# Mutating a minibinder against a YqcC family protein

The target is a YqcC family protein from Pseudoalteromonas xiamenensis.

Target sequence: MQNRHELVADLLVALQLAMHEENLWQSEPLSHSAYHSSAPFCCDTMTFGQWLQFVFIPKMNELINSQQALPSQLSLLPMLEMSYPNSQRLSSVYGVITRLDALFTK

Starting binder sequence: MSEKAKEFKKILKSIIEFAKKKGMSKSFIELKEDILENVSDEELEEAIKENKGSLADANLALVERLRRR

Folding the sequences together gives this model.
């Protein structure tokens, strides 16, 4: 039986592939001040795609790598829909995020 | 080899380089490298075709195959 850490790690690679395919992955780093946010998803300093690339994916990989507990809940799909109201252009990202959210839904 | 397969390898190599730059663990990096080392060009083309050109879905299918081996 695959453990949840392995399933999430696989989906994080798939997410990165989908983000590259759909031009959400950037080569430039963020400024240090972009990380100084108390808003949800750093929405005042980052786009949702930047938050996924520079905050979410690194944090999840850190938890997996150090064998720490993953969040008990995860709900990314509403944020994706708010950030990209017409989702046809992001169908691969939508698919992966749907699968990620499903792993964290009871 | 198709352009999609070339794109897959290019992107996965880029993911590996980014992970190394960020100092992610060896186990994380090795998992990504295993796809490049243990999947033949023919297997990659088939996975992409079976998944309607989706590189993300092809990756997930390939990971499942490698875990069964």
């Amino acid at each position: 039986m695959q453990n949840r850490h392995e399933l999430v790690a696989d989906l994080l690679v798939a997410l990165q592939l989908a983000m590259h395919e759909e031009n959400l992955w950037q080569s430039e780093p963020l400024s240090h001040s972009a990380y100084h946010s108390s808003a949800p998803f750093c929405c005042d300093t980052m786009t949702f795609g930047q938050w996924l690339q520079f905050v979410f994916i690194p944090k999840m990989n850190e938890l997996i790598n150090s064998q720490q507990a993953l969040p008990s809940q995860l709900s990314l799909l509403p944020m994706l829909e708010m950030s990209y109201p017409n989702s046809q252009r992001l169908s691969s990202v939508y698919g992966v995020i749907t699968r990620l959210d499903a792993l964290f839904t009871k | 080899m198709s352009e999609k397969a070339k794109e897959f390898k290019k992107i996965l190599k880029s993911i590996i380089e980014f992970a190394k730059k960020k100092g992610m663990s060896k186990s994380f990096i090795e998992l990504k490298e295993d796809i490049l080392e243990n999947v033949s060009d023919e297997e990659l083309e088939e996975a992409i075709k079976e998944n309607k050109g989706s590189l993300a879905d092809a990756n997930l299918a390939l990971v499942e195959r490698l875990r069964r081996r």

Nothing here rests on measurement; every structure and outcome is a computed prediction.

## Round 1: lysine 32 to arginine, leucine 55 to serine, alanine 56 to proline

Q: Is binding to the target preserved after these three binder mutations?

A: No, predicted binding is reduced, so the starting design remains the incumbent, the best so far. In helix 2, Arg32 trades packing against target Val13 for a salt bridge to target Asp10. In helix 4, Ser55 loses leucine's packing and backbone hydrogen bond with target Glu21, while Pro56 adds target Leu17 to its neighbours. The losses at position 55 may outweigh the new contacts, though no mutation is tested alone.

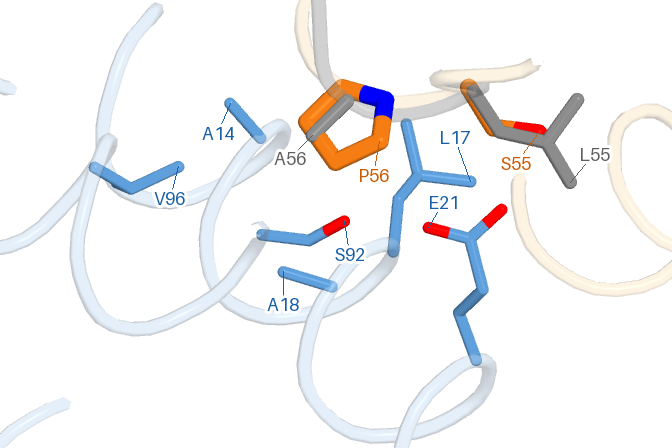
Leucine 55 to serine and alanine 56 to proline near target Ala14, Leu17, Ala18 and Glu21, with old side chains gray, new ones orange and target residues blue. Throughout, dashed lines are the polar contacts of just the one model drawn; the description keeps to bonds found in a majority of the models.

## Round 2: leucine 12 to phenylalanine, methionine 24 to tyrosine

Q: Is this variant a gain, a loss or neutral for binding?

A: Neutral, by prediction, and the incumbent stays. Phe12 in helix 1 rests against target Val13 and Leu17, where leucine only grazed the former. Loop residue Tyr24 keeps methionine's contact with target Asn61 and adds a hydrogen bond. The extra contacts bring no evident benefit.

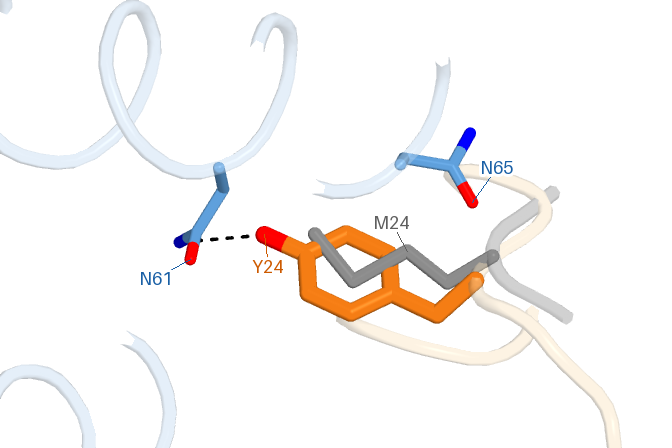
Methionine 24 to tyrosine beside target Asn61 and Asn65, with the old binder laid onto the new pose.

## Round 3: isoleucine 11 to histidine, serine 25 to threonine

Q: Does this variant show enhanced affinity over the incumbent?

A: No, computed affinity is comparable, and neither mutation is kept. His11 in helix 1 still meets target His20 but gives up target Leu17. Thr25, in the loop, turns a faint contact with target Asn65 into packing and a hydrogen bond. Binder Ser14 gains a hydrogen bond to target His20, while binder Leu60 parts from target Arg99. Gains and losses may cancel.

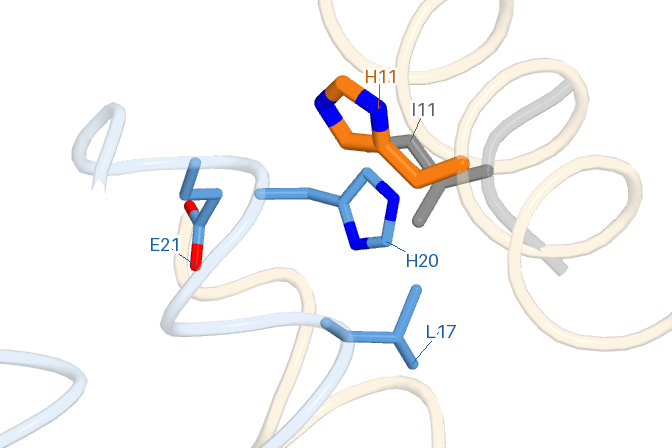
Isoleucine 11 to histidine near target Leu17, His20 and Glu21.

## Round 4: isoleucine 15 to glutamine, phenylalanine 18 to isoleucine, serine 54 to leucine

Q: Could these mutations weaken the interaction with the target?

A: Yes, they are predicted to weaken it greatly, and are dropped. The variant cannot be placed reliably on the target. In the incumbent, Ile15 in helix 1 lies against target Gln16, whereas Phe18 in that helix and loop residue Ser54 make little or no contact. Polar glutamine at position 15 is therefore a suspect, but an unproven one.

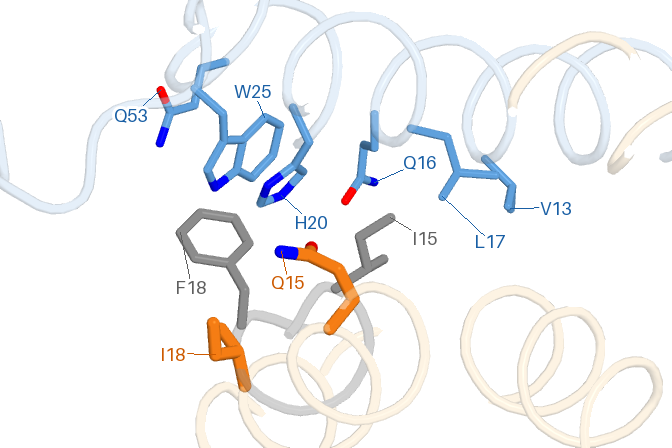
Isoleucine 15 to glutamine and phenylalanine 18 to isoleucine, with target Val13, Gln16, Leu17 and His20.

## Round 5: isoleucine 15 to phenylalanine

Q: Is isoleucine 15 to phenylalanine a gain-of-affinity mutation?

A: No, it sharply reduces predicted affinity, and the incumbent stands. Replacing this one contact with target Gln16 leaves no trustworthy bound arrangement. Phenylalanine is also hydrophobic, so the likely problem is a ring too large for the space.

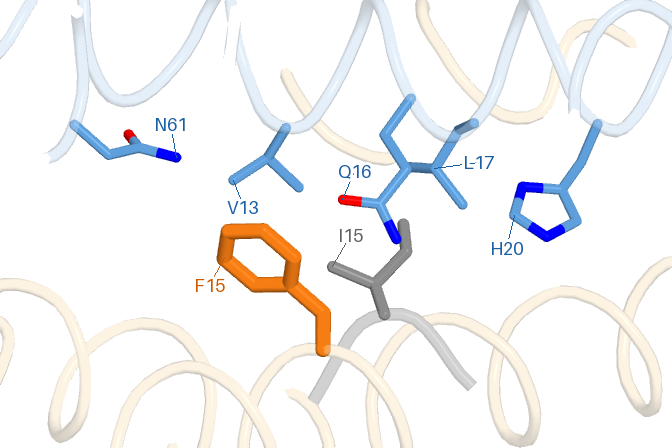
Isoleucine 15 to phenylalanine near target Val13, Gln16, Leu17 and His20.

## Round 6: isoleucine 11 to threonine, isoleucine 15 to alanine

Q: Do these mutations make the binder stickier to the target?

A: No, it is modelled as less sticky, and both are discarded. Thr11 retains the contacts with target Leu17 and His20, but Ala15 scarcely reaches target Gln16. A new contact between binder Phe18 and target Pro58 does not compensate. With round 5, this suggests that position 15 needs a medium-sized side chain, although threonine's polarity may also cost something.

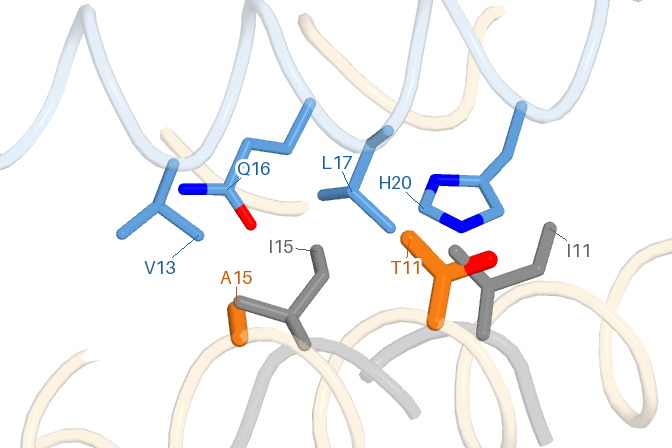
Isoleucine 11 to threonine and isoleucine 15 to alanine facing target Val13, Gln16, Leu17 and His20.

## Round 7: leucine 60 to isoleucine, arginine 67 to methionine

Q: Is binding preserved with these two helix 4 mutations?

A: No, it is expected to fall, so the incumbent holds. Ile60 keeps target Leu11, Ala14 and Arg99 but loses target Asp10. Uncharged Met67 cannot form arginine's salt bridge to that same aspartate and settles against target Gln2. Releasing the aspartate twice over plausibly explains the decline.

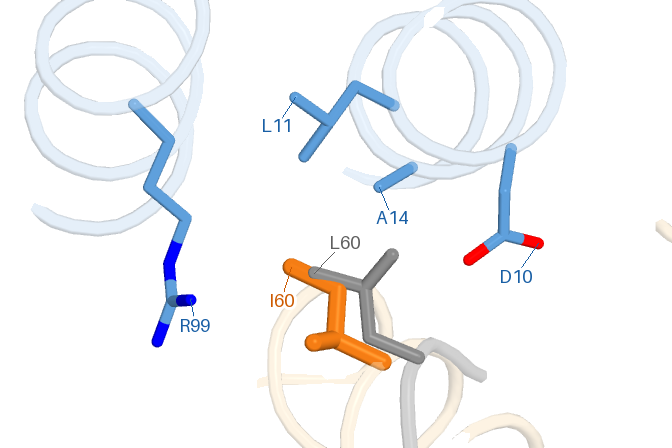
Leucine 60 to isoleucine among target Asp10, Leu11, Ala14 and Arg99.

## Round 8: serine 54 to lysine

Q: Does serine 54 to lysine count as gain, loss or neutral for binding?

A: Neutral in the prediction, and it is not adopted. The loop serine only brushes target Glu21 and Ser92, while the longer lysine hydrogen-bonds to target Ser91. Such a bond may be worth little when a flexible side chain must compete with water.

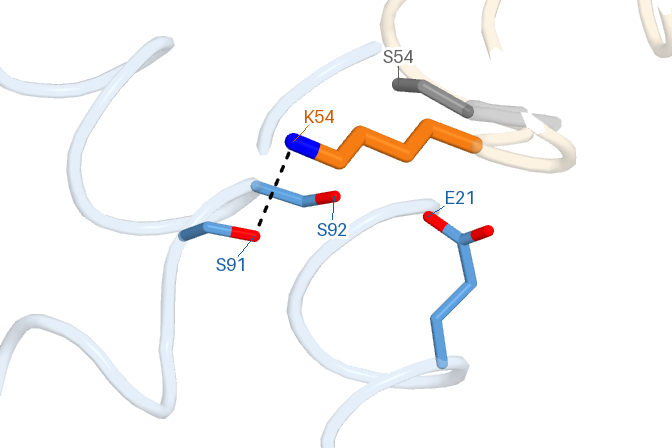
Serine 54 to lysine near target Glu21, Ser91 and Ser92.

## Round 9: asparagine 59 to tyrosine

Q: Does asparagine 59 to tyrosine enhance affinity over the incumbent?

A: Yes, predicted affinity is enhanced, and this variant becomes the incumbent. Asn59 in helix 4 met only target Leu17; tyrosine spans target Asp10, Val13 and Leu17. Binder Leu55 now also reaches target Leu17, while binder Lys32 leaves target Val13. The broad ring probably covers this largely nonpolar patch better than a small amide can.

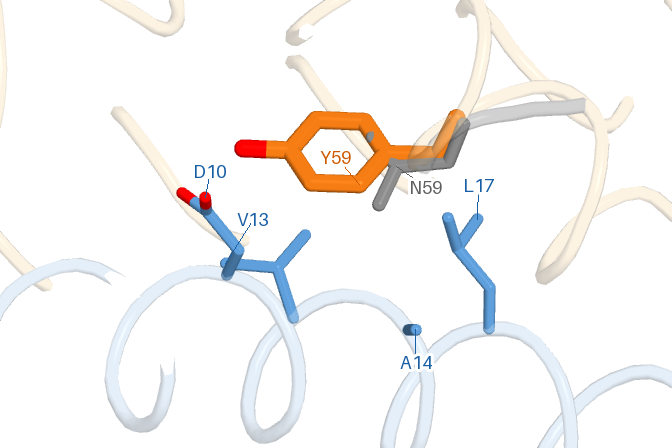
Asparagine 59 to tyrosine beside target Asp10, Val13, Ala14 and Leu17.

## Round 10: isoleucine 11 to valine

Q: Could isoleucine 11 to valine weaken the interaction?

A: Unlikely; it is predicted to stay similar, and the incumbent is unchanged. Valine is one carbon smaller yet still sits against target Leu17 and His20, so that carbon appears dispensable.

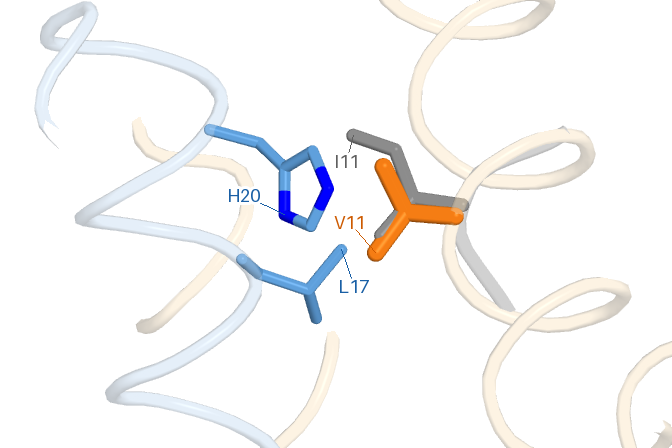
Isoleucine 11 to valine beside target Leu17 and His20.

## Round 11: phenylalanine 8 to threonine, methionine 24 to asparagine

Q: Is this a gain-of-affinity pair?

A: No, computed affinity drops steeply, and the pair is rejected. Phe8 in helix 1 leaned on target Leu17, but threonine finds no lasting partner. Met24 lay along target Asn61 and Asn65, whereas asparagine hardly reaches the first. Backbone hydrogen bonds from binder Ser25 to target Asn65 and binder Leu55 to target Glu21 also vanish. Shrinking two hydrophobic side chains seems to loosen the wider interface, despite some new contacts elsewhere.

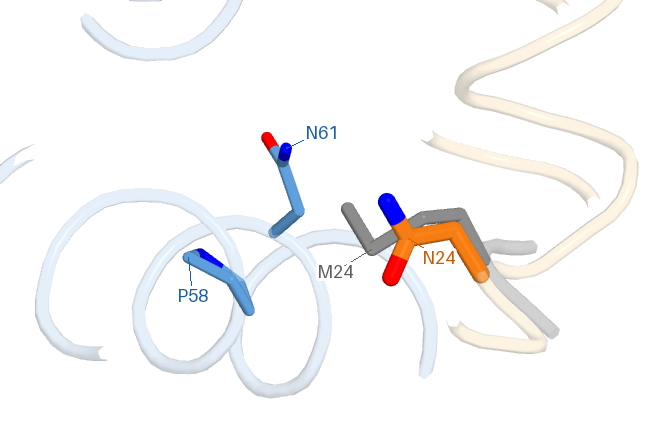
Methionine 24 to asparagine near target Pro58 and Asn61, with the old binder laid onto the new pose.

## Round 12: phenylalanine 8 to tyrosine, alanine 56 to isoleucine, aspartate 57 to glutamate

Q: Do these mutations make the binder stickier?

A: No, it is predicted to be far less sticky, and none is kept. No dependable complex emerges. In the incumbent, Phe8 meets target Leu17, Ala56 nestles against target Ala14 and Ala18, and Asp57 in helix 4 skims target Arg99. Isoleucine may wedge apart surfaces that alanine lets close, but the other mutations could contribute.

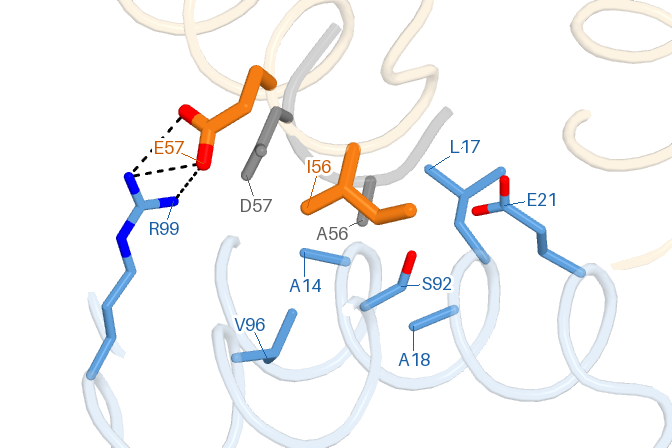
Alanine 56 to isoleucine and aspartate 57 to glutamate near target Ala14, Ala18 and Arg99.

## Round 13: leucine 60 to phenylalanine

Q: Is binding preserved in the leucine 60 to phenylalanine variant?

A: No, modelled binding is reduced, so leucine stays. The ring keeps target Asp10, Leu11 and Ala14 and adds target Arg99, and binder Lys32 and Tyr59 gain polar bonds to target Asp10. However, binder Ala56 loses target Ala18. The contacts do not clearly explain the outcome; the bulkier ring may shift helix 4.

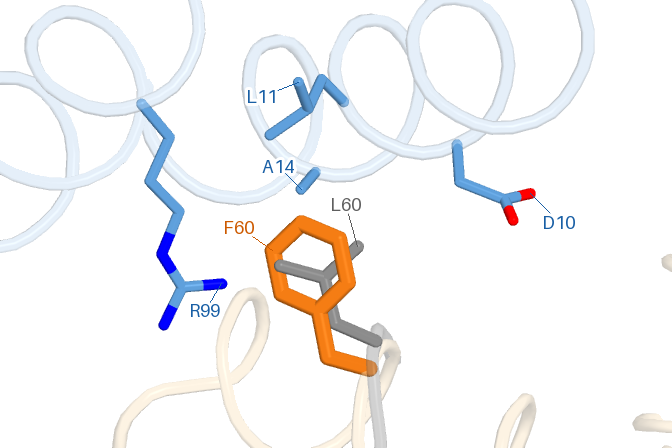
Leucine 60 to phenylalanine among target Asp10, Leu11, Ala14 and Arg99.

## Round 14: isoleucine 11 to valine, phenylalanine 28 to tyrosine

Q: Which label fits this variant's binding: gain, loss or neutral?

A: A predicted gain, and both mutations enter the incumbent. Val11 keeps target Leu17 and His20. In helix 2, Phe28 only grazed target Asn61, and tyrosine adds equally faint contacts with target Ala9 and Val13. Since valine alone is neutral in round 10, Tyr28 probably supplies the benefit, alone or together with valine, though such light contacts do not show how.

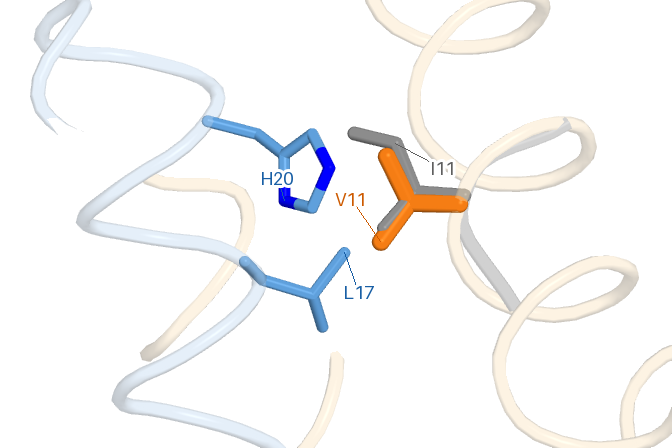
Isoleucine 11 to valine with target Leu17 and His20.

## Round 15: glutamate 7 to leucine, serine 54 to aspartate, leucine 66 to valine

Q: Does this variant show enhanced affinity over the incumbent?

A: Yes, computed affinity is enhanced, and all three mutations carry forward. Leu7 in helix 1 settles onto target His20 and Glu21, which glutamate hardly touched, and binder Ile15 picks up target Val13. Asp54 retains the hydrogen bond that serine makes to target Ser92 in the incumbent, but brings a like charge near target Glu21. Position 66 in helix 4 has no stable target contact either way. Replacing a negative charge with packing at position 7 is a plausible cause, though it is not isolated.

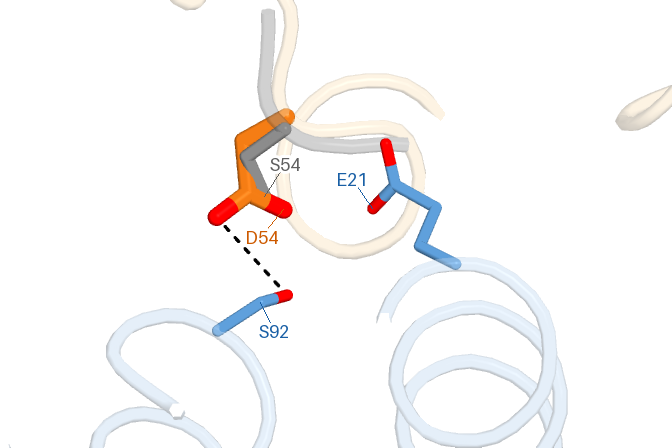
Serine 54 to aspartate beside target Glu21 and Ser92.

## Round 16: aspartate 54 to arginine, alanine 56 to isoleucine, tyrosine 59 to glutamine

Q: Could these mutations weaken the interaction?

A: Yes, severe weakening is expected, and the incumbent remains. The variant's position on the target is uncertain. The mutations replace a hydrogen-bond partner of target Ser92, enlarge the residue facing target Ala14, and remove the ring covering target Asp10, Val13 and Leu17. Crowding and lost packing would fit rounds 12 and 9, respectively.

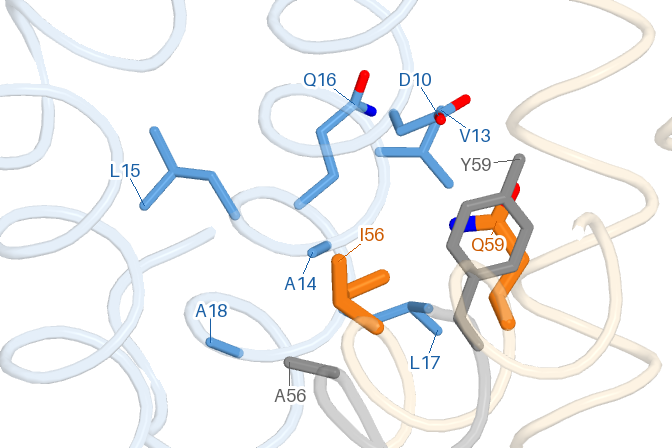
Alanine 56 to isoleucine and tyrosine 59 to glutamine near target Asp10, Val13, Ala14 and Leu17, with the variant laid onto the earlier design's pose.

## Round 17: leucine 7 to phenylalanine, methionine 24 to serine, leucine 60 to glycine

Q: Is this a gain-of-affinity combination?

A: No, predicted affinity is much lower, and it is set aside. No credible binding geometry remains. Previously, Leu7 met target His20 and Glu21, Met24 met target Asn61 and Asn65, and Leu60 met target Asp10, Leu11 and Ala14. Serine and glycine probably remove much of that packing, and glycine may destabilize helix 4, but the three effects cannot be separated.

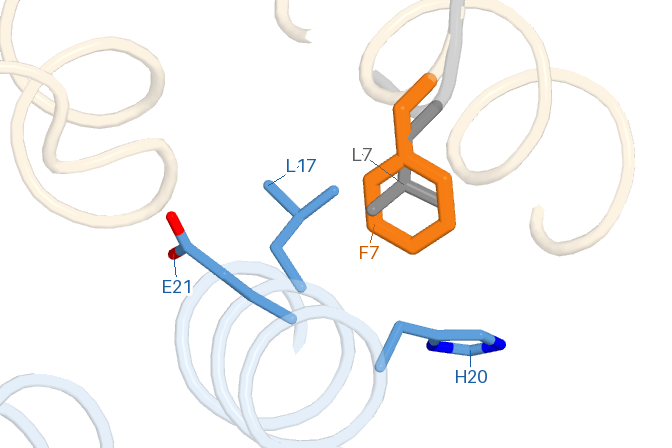
Leucine 7 to phenylalanine near target Leu17, His20 and Glu21.

## The final design

The best design carries glutamate 7 to leucine, isoleucine 11 to valine, phenylalanine 28 to tyrosine, serine 54 to aspartate, asparagine 59 to tyrosine and leucine 66 to valine. It is predicted to bind far better than the start, with a confidently modelled interface.

Final binder sequence: MSEKAKLFKKVLKSIIEFAKKKGMSKSYIELKEDILENVSDEELEEAIKENKGDLADAYLALVERVRRR

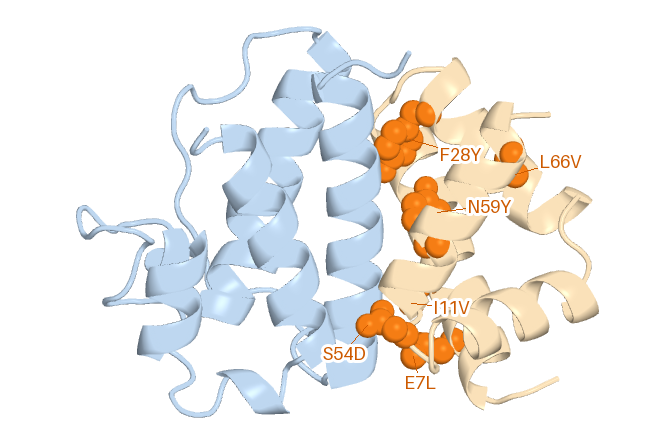
The whole final complex, with the target pale blue, the binder pale orange and side chains that differ from the start as orange spheres.

## What this target wants from a binder

The predictions favor hydrophobic coverage of the target helix running from Asp10 to Glu21. Binder helix 1 supplies Leu7, Phe8, valine or isoleucine at 11, and a medium-sized Ile15. Helix 4 supplies Leu55, a small Ala56, Leu60 and the aromatic Tyr59, the clearest single gain. Tyrosine also appears favored at binder position 28.

Around this core, the favored design keeps salt bridges from binder Lys4, Asp57 and Arg67 to target Glu21, Arg99 and Asp10, respectively. Its Met24 lies against target Asn61 and Asn65, with the flanking backbone hydrogen-bonded to the latter.

The predictions argue directly against phenylalanine at binder positions 15 and 60. From combined mutations, and so less certainly, they disfavor isoleucine at 56, losing Arg67, and small or polar replacements at 8, 15, 24, 55 and 60. Side chains that fit their space seem to matter more than added contacts.